Tuning a minibinder against a Holdemania FCD domain protein

The surface this binder covered, on an FCD domain protein from Holdemania, was mostly helical. Charged and polar side chains lay along one side, next to a hydrophobic stretch of valine, leucine, isoleucine and phenylalanine that took in a few loop residues. The 63-residue minibinder laid two helices across it. All the structures and binding effects here came from computation, not measurement.

Target sequence: MENQEKNSQMIVDDVIGQIGSGRLKIGEALPSEREMTQLYHVSRSCVREAMQVLALLGIVRIRPKEKTRVQAFQIEPFIQRISPLLFAQMGCEQDIAQFRLAVEIKAAQLAAEKGADEGLMELVAAMRQCEDEAQAAQLDLQFHKALVRNSGNTLLKIALDSVGSLMEYSVAHNRRQISTHSSLAILIDQHEQLTRTIAARQTEKAAELMKRHLRLEENREEIEK

Starting binder: DNERDYRVLAIAIRYLDRKLEQLLKDAEEGKVTPEEFAAQLAIILVQAFLAAEFKEKIEKRNS

A script chose the swaps, making each mutant from the best design so far, which I'll call the current lead.

The first mutant was V46A, in the binder's second helix, where Val46 had rested against target Phe73, Ile75 and Phe78. Here's my read on the prediction: probably a gain in affinity. Ala46 kept both phenylalanines and let go of Ile75. Elsewhere, binder Ala12 reached target Leu57, binder Leu50 reached target Phe73, and binder Arg14 hydrogen-bonded to target Gln9. The smaller side chain may have let the helices settle closer. This became the current lead.

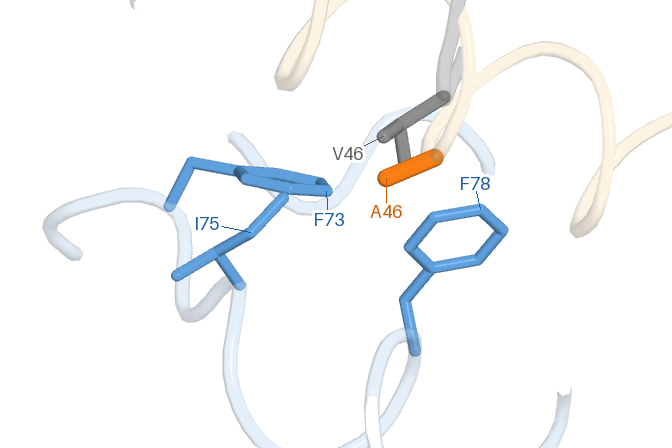
V46A beside target Phe73, Ile75 and Phe78, with the old side chain gray, the new one orange and target residues blue. Dashes in these pictures mark polar contacts in a single prediction; only those that persist from model to model count as bonds in the text.

F49D replaced a second-helix phenylalanine that lay against target Phe78 and Arg81. Against the current lead, it likely tied on predicted binding. Asp49 still touched Phe78 and formed a salt bridge with Arg81, while binder Arg14 lost its hydrogen bond. The charge pair plausibly made up for the missing ring and no more, so Phe49 stayed.

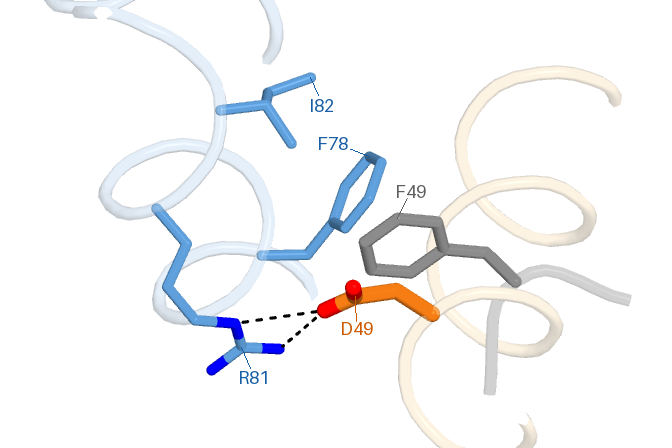
F49D with target Phe78, Arg81 and Ile82.

E53Q removed the charge from binder Glu53, a turn further along, which had a salt bridge to target Arg81. The calculation placed it below the current lead. Gln53 hardly grazed the arginine. Since the two side chains are nearly the same size, the charge was probably what mattered.

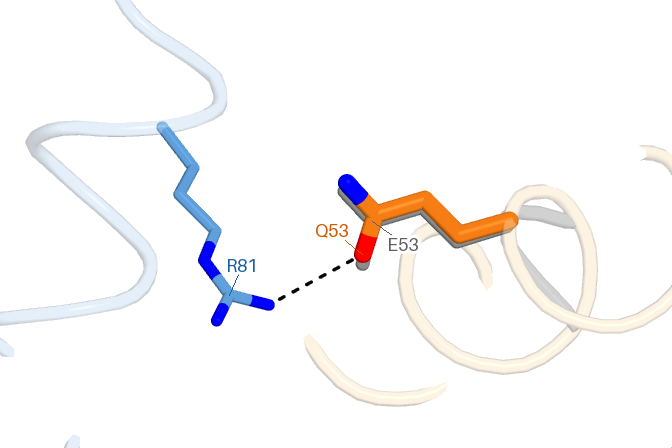
E53Q near target Arg81.

I43E changed a second-helix isoleucine that leaned on target Phe73. Set against the current lead, this mutant was a weaker predicted binder. Glu43 still met the ring, so the contacts alone didn't explain it. My guess is that a carboxylate paid a price for shedding water beside a hydrophobic surface.

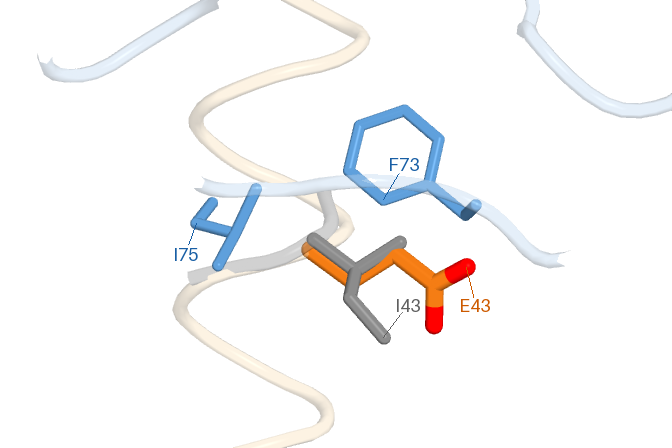
I43E with target Phe73 and Ile75.

R7Y was in the first helix, where binder Arg7 lay along target Glu49 and formed a salt bridge with it. The computed effect on binding was severely detrimental. The mutant could not be placed reliably on the target, leaving no new contacts to interpret. Losing the charge pair, or having to fit a rigid ring, could have been responsible.

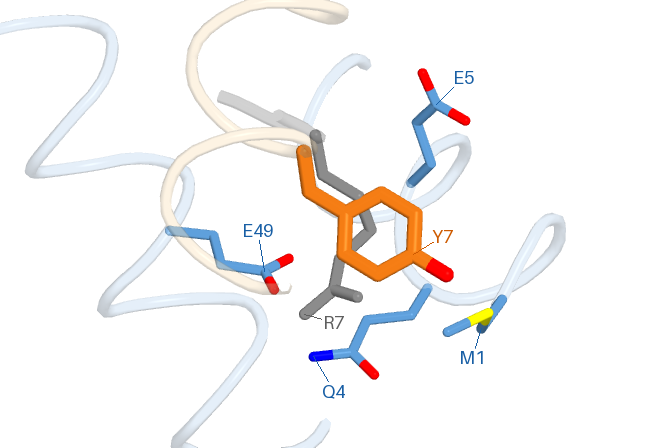
R7Y among target Met1, Gln4, Glu5 and Glu49.

One mutant combined R4M, A27G and L50R. In the binder's first helix, Arg4 had touched target Glu49 and Ala27 had no consistent partner; in the second, Leu50 had touched target Phe73. Next to the current lead, the mutant was predicted to bind better. Met4 lay against target Arg48 and Glu49, and Gly27 still had no partner. Arg50 contacted target Leu56 and Phe73 and hydrogen-bonded to the backbone of target Ala55 and Leu56, although binder Ala12 lost target Leu57 and binder Arg14 lost its bond to target Gln9. Arginine is a good donor for backbone carbonyls, and removing a positive charge near Arg48 might also have helped, but this mutant couldn't separate the effects. All three swaps were carried forward.

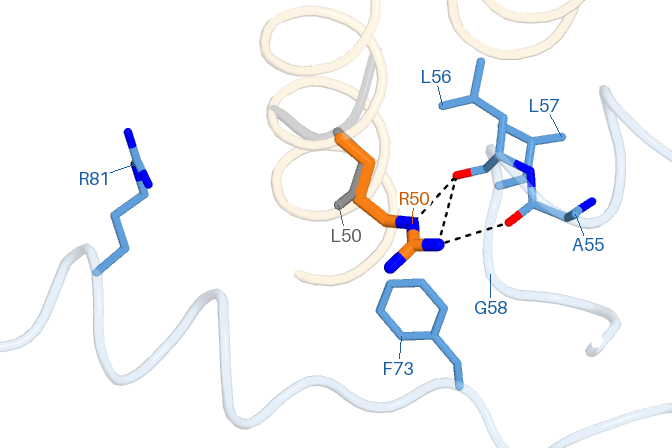
L50R with target Ala55, Leu56, Phe73 and neighboring residues.

A12M enlarged a first-helix alanine that now sat against target Leu56. My read on the model: probably a loss in affinity. Met12 spread over target Val53, Leu56 and Leu57, but binder Ile11 shifted from target Glu49 to Ser8, and binder Arg50 lost target Phe73 and its bond to the Ala55 backbone. The extra bulk seemed to buy local contact by disturbing the fit elsewhere.

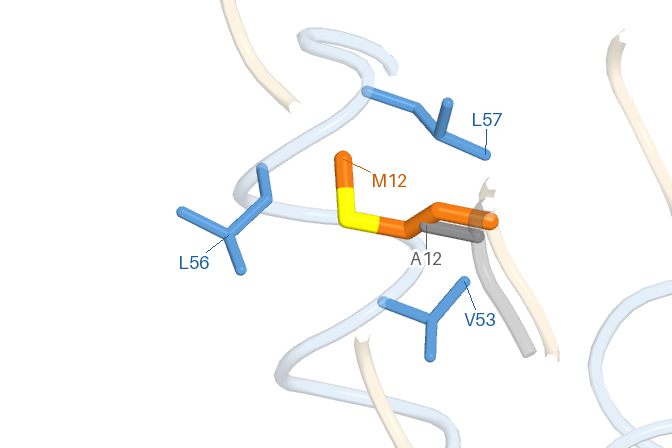
A12M beside target Val53, Leu56 and Leu57.

I43S put serine in place of the binder isoleucine resting on target Phe73. Against the current lead, it likely lost on predicted binding, and by a wide margin. No dependable bound arrangement emerged. Together with I43E, this suggested that the ring needed a sizeable nonpolar partner here.

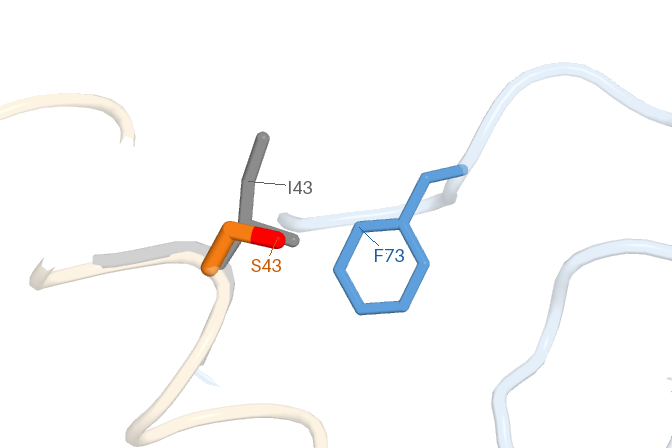
I43S laid onto the earlier design's pose, beside target Phe73.

R50M replaced the binder arginine that bonded to the backbone of target Ala55 and Leu56 and touched Phe73. The prediction put it far below the current lead. Met50 kept only Phe73, while binder Leu45 lost target Phe78 and binder Phe49 moved from target Arg81 to Ile82. Methionine's side chain is long but cannot donate hydrogen bonds, so I inferred that those backbone bonds were much of Arg50's value.

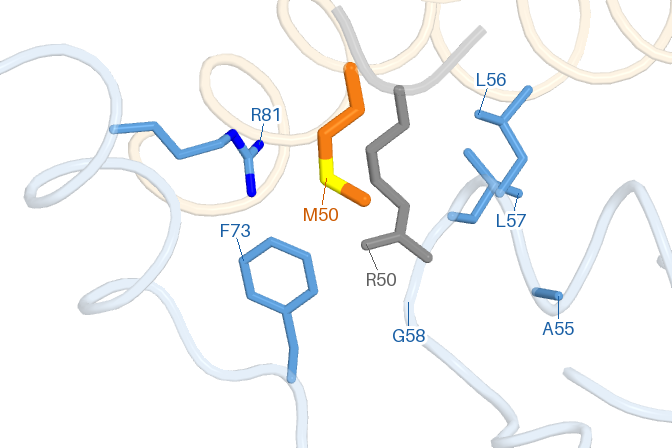
R50M with target Ala55, Leu56, Phe73 and Arg81.

A12F put an aromatic ring where binder Ala12 met target Leu56. Compared with the current lead, it was modelled as a much weaker binder. It had no trustworthy placement on the target. As with methionine, the likeliest reason was a lack of room.

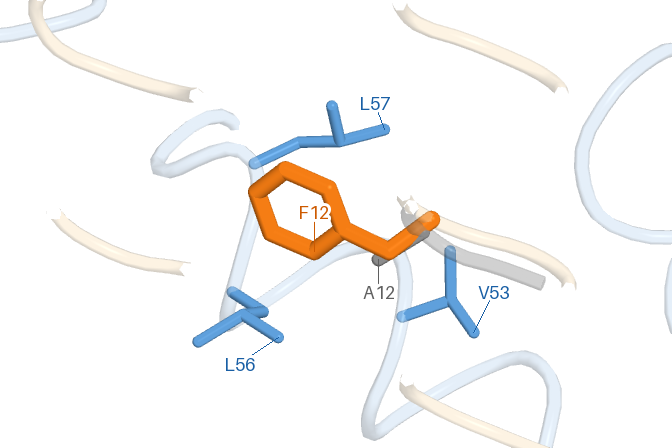
A12F near target Val53, Leu56 and Leu57.

A42L enlarged a second-helix alanine that only brushed target Ile75 and Phe78. The predicted effect on binding was favorable. Leu42 nestled against both and reached target Ile79, with no contacts lost elsewhere. It apparently filled hydrophobic space that alanine had left empty, and it joined the current lead.

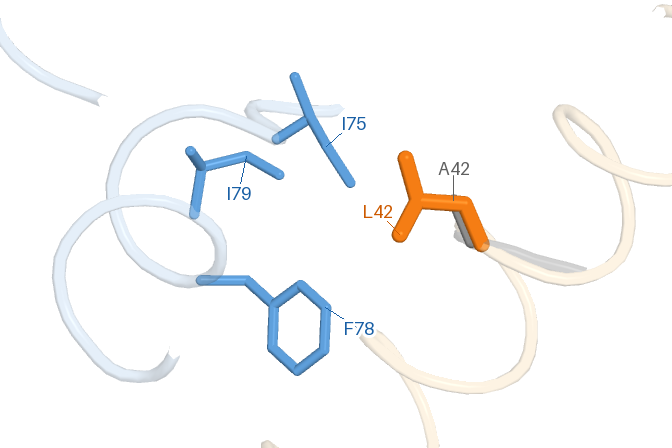
A42L with target Ile75, Phe78 and Ile79.

A51K changed another second-helix alanine, this one just within reach of target Leu56. Next to the current lead, the mutant was expected to bind far worse. The model settled on no convincing complex, so I can only suspect that a long, charged side chain found neither room nor a partner near that leucine.

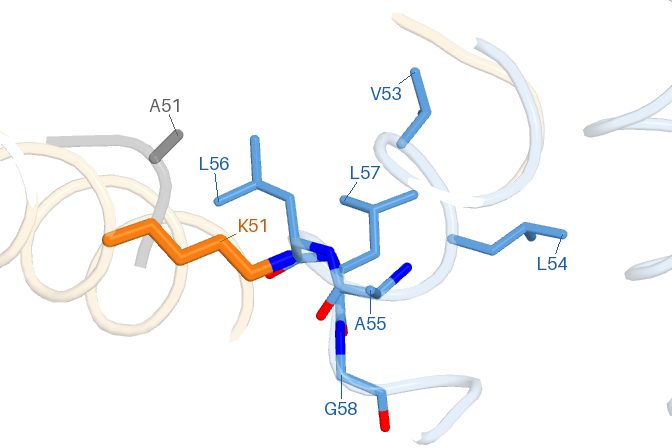
A51K laid onto the earlier design's pose, with target Val53 through Gly58.

R14A, I43L and F49R came together. Binder Arg14 had a salt bridge to target Glu5, binder Ile43 met target Phe73, and binder Phe49 met target Phe78 and Arg81. Here's my read on the prediction: probably a large loss in affinity. Ala14 gave up the salt bridge and merely skimmed target Gln9, Leu43 kept Phe73, and Arg49 left Phe78 while putting its positive charge beside Arg81. Binder Leu42 also lost target Ile79. Both the lost attraction and the new repulsion were plausible causes, but neither was isolated.

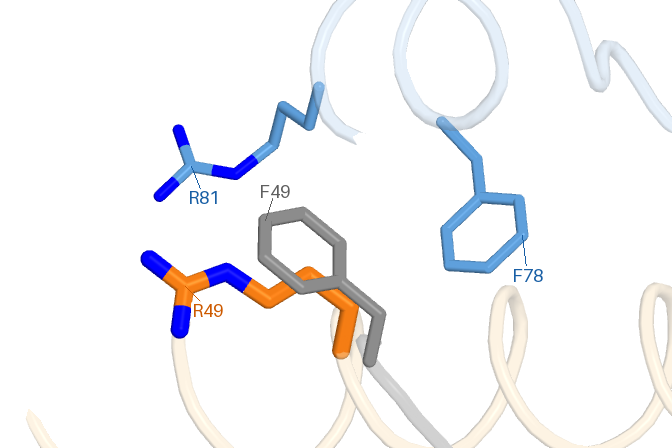
F49R beside target Phe78 and Arg81.

Another mutant carried R18K, Q47I and F49D. Binder Arg18, in the first helix, had a salt bridge to target Asp13. Binder Gln47, in the second, touched target Leu57 and Phe73 and hydrogen-bonded to the Leu57 backbone, and binder Phe49 lay on target Phe78 and Arg81. Against the current lead, the combination likely lost on modelled binding. Lys18 dropped the salt bridge, Ile47 kept the packing without the hydrogen bond, and Asp49 again touched Phe78 and paired with Arg81. Binder Leu16 and Leu42 lost target Leu57 and Ile79, respectively. The new charge pair may simply not have covered those losses.

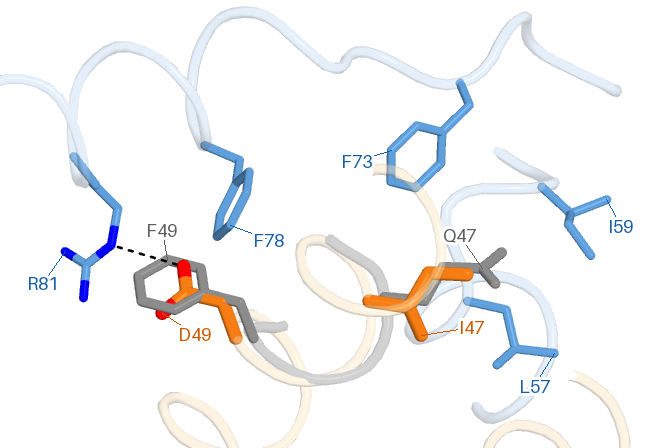
Q47I and F49D with target Leu57, Phe73, Phe78 and Arg81.

A46Q lengthened the binder alanine tucked against target Phe73 and Phe78. The calculation placed it far below the current lead. Gln46 touched both rings and target Ile75, and even hydrogen-bonded to the backbone of target Gln74, but binder Leu42 came away from target Phe78 and Ile79. As V46A had suggested, a larger residue here probably propped the helix off the surface.

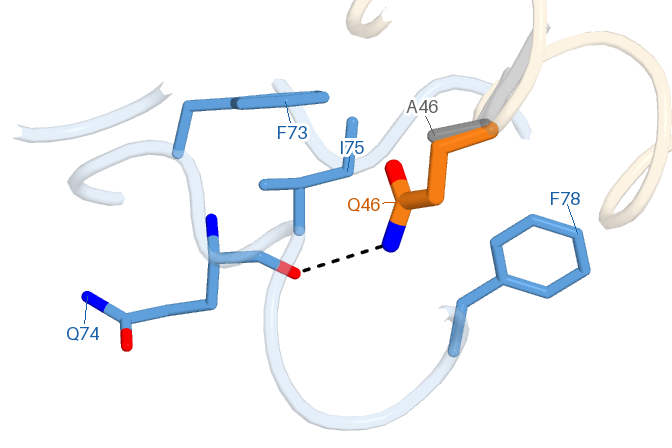
A46Q with target Phe73, Gln74, Ile75 and Phe78, the old binder laid onto the new pose.

A12G, L42Q and A46E were tried together. Binder Ala12 had touched target Leu56, binder Leu42 had covered target Ile75, Phe78 and Ile79, and binder Ala46 had met target Phe73 and Phe78. Set against the current lead, this was a much weaker predicted binder. Gly12 only grazed target Val53 and Leu57, Gln42 made glancing contact with target Ile75, Ile158 and Ser162, and Glu46 kept just Phe73. Polar groups probably suited this greasy patch poorly, though glycine's lost packing and low helix propensity could have shared the blame.

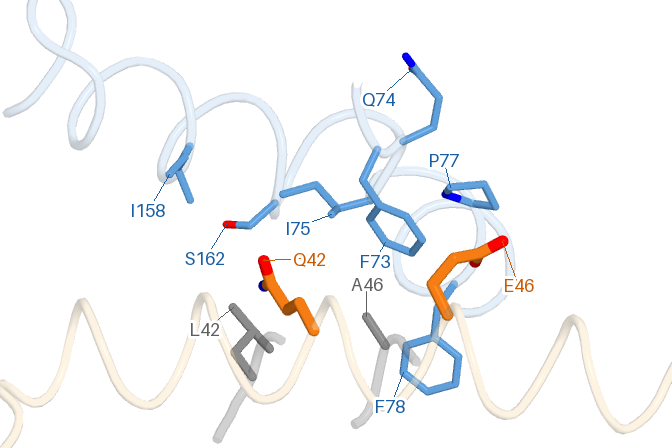
A46E and L42Q with target Phe73, Ile75, Phe78, Ile158 and Ser162.

Q47I was also tried alone, replacing the binder glutamine that touched target Leu57 and Phe73 and bonded to the Leu57 backbone. Its computed effect on binding was about neutral, so Gln47 stayed. Ile47 kept both neighbors without the hydrogen bond, while binder Leu16 lost target Leu57 and binder Arg7 gained target Glu5. Nonpolar packing seemed able to stand in for that bond. This made R18K a suspect in the earlier triple mutant, although F49D had tied on an older lead and swaps need not add up.

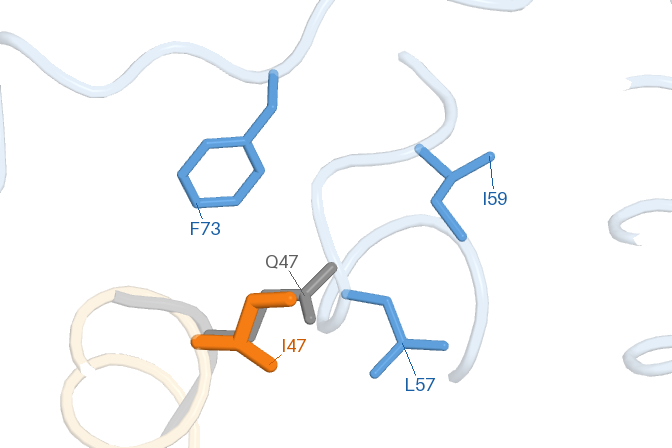
Q47I beside target Leu57, Ile59 and Phe73.

The best design overall carried R4M, A27G, A42L, V46A and L50R. It was predicted to bind far better than the starting binder, with a confidently modelled interface.

Final binder: DNEMDYRVLAIAIRYLDRKLEQLLKDGEEGKVTPEEFAAQLLIILAQAFRAAEFKEKIEKRNS

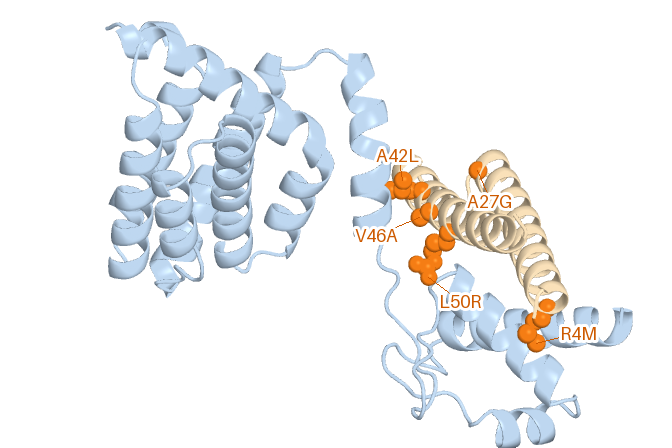
The whole final complex, with the target pale blue, the binder pale orange and side chains that differ from the start as orange spheres.

For this target, the predictions favored hydrophobic side chains sized to the available space. On the binder, that meant Leu42 and Ile43 against the target's Phe73, Ile75, Phe78 and Ile79 patch, but alanine at positions 12 and 46. Binder Val8, Ile11, Tyr15, Leu16, Leu45 and Phe54 supplied further packing, though none was varied.

Around that core, they favored binder Arg50 bonding to the target backbone at Ala55 and Leu56, binder Arg7 paired with target Glu49, and binder Glu53 paired with target Arg81. Binder Arg14 and Arg18, facing target Glu5 and Asp13, looked worth keeping, but were only changed in combinations. Binder position 47 tolerated isoleucine and position 49 tolerated aspartate. The predictions argued against bulk at binder positions 12 and 46, lysine at 51, polar residues at 43, and removing the charges at 7, 50 or 53. Less certainly, they also disfavored a polar residue at 42 and a positive charge at 49, next to target Arg81.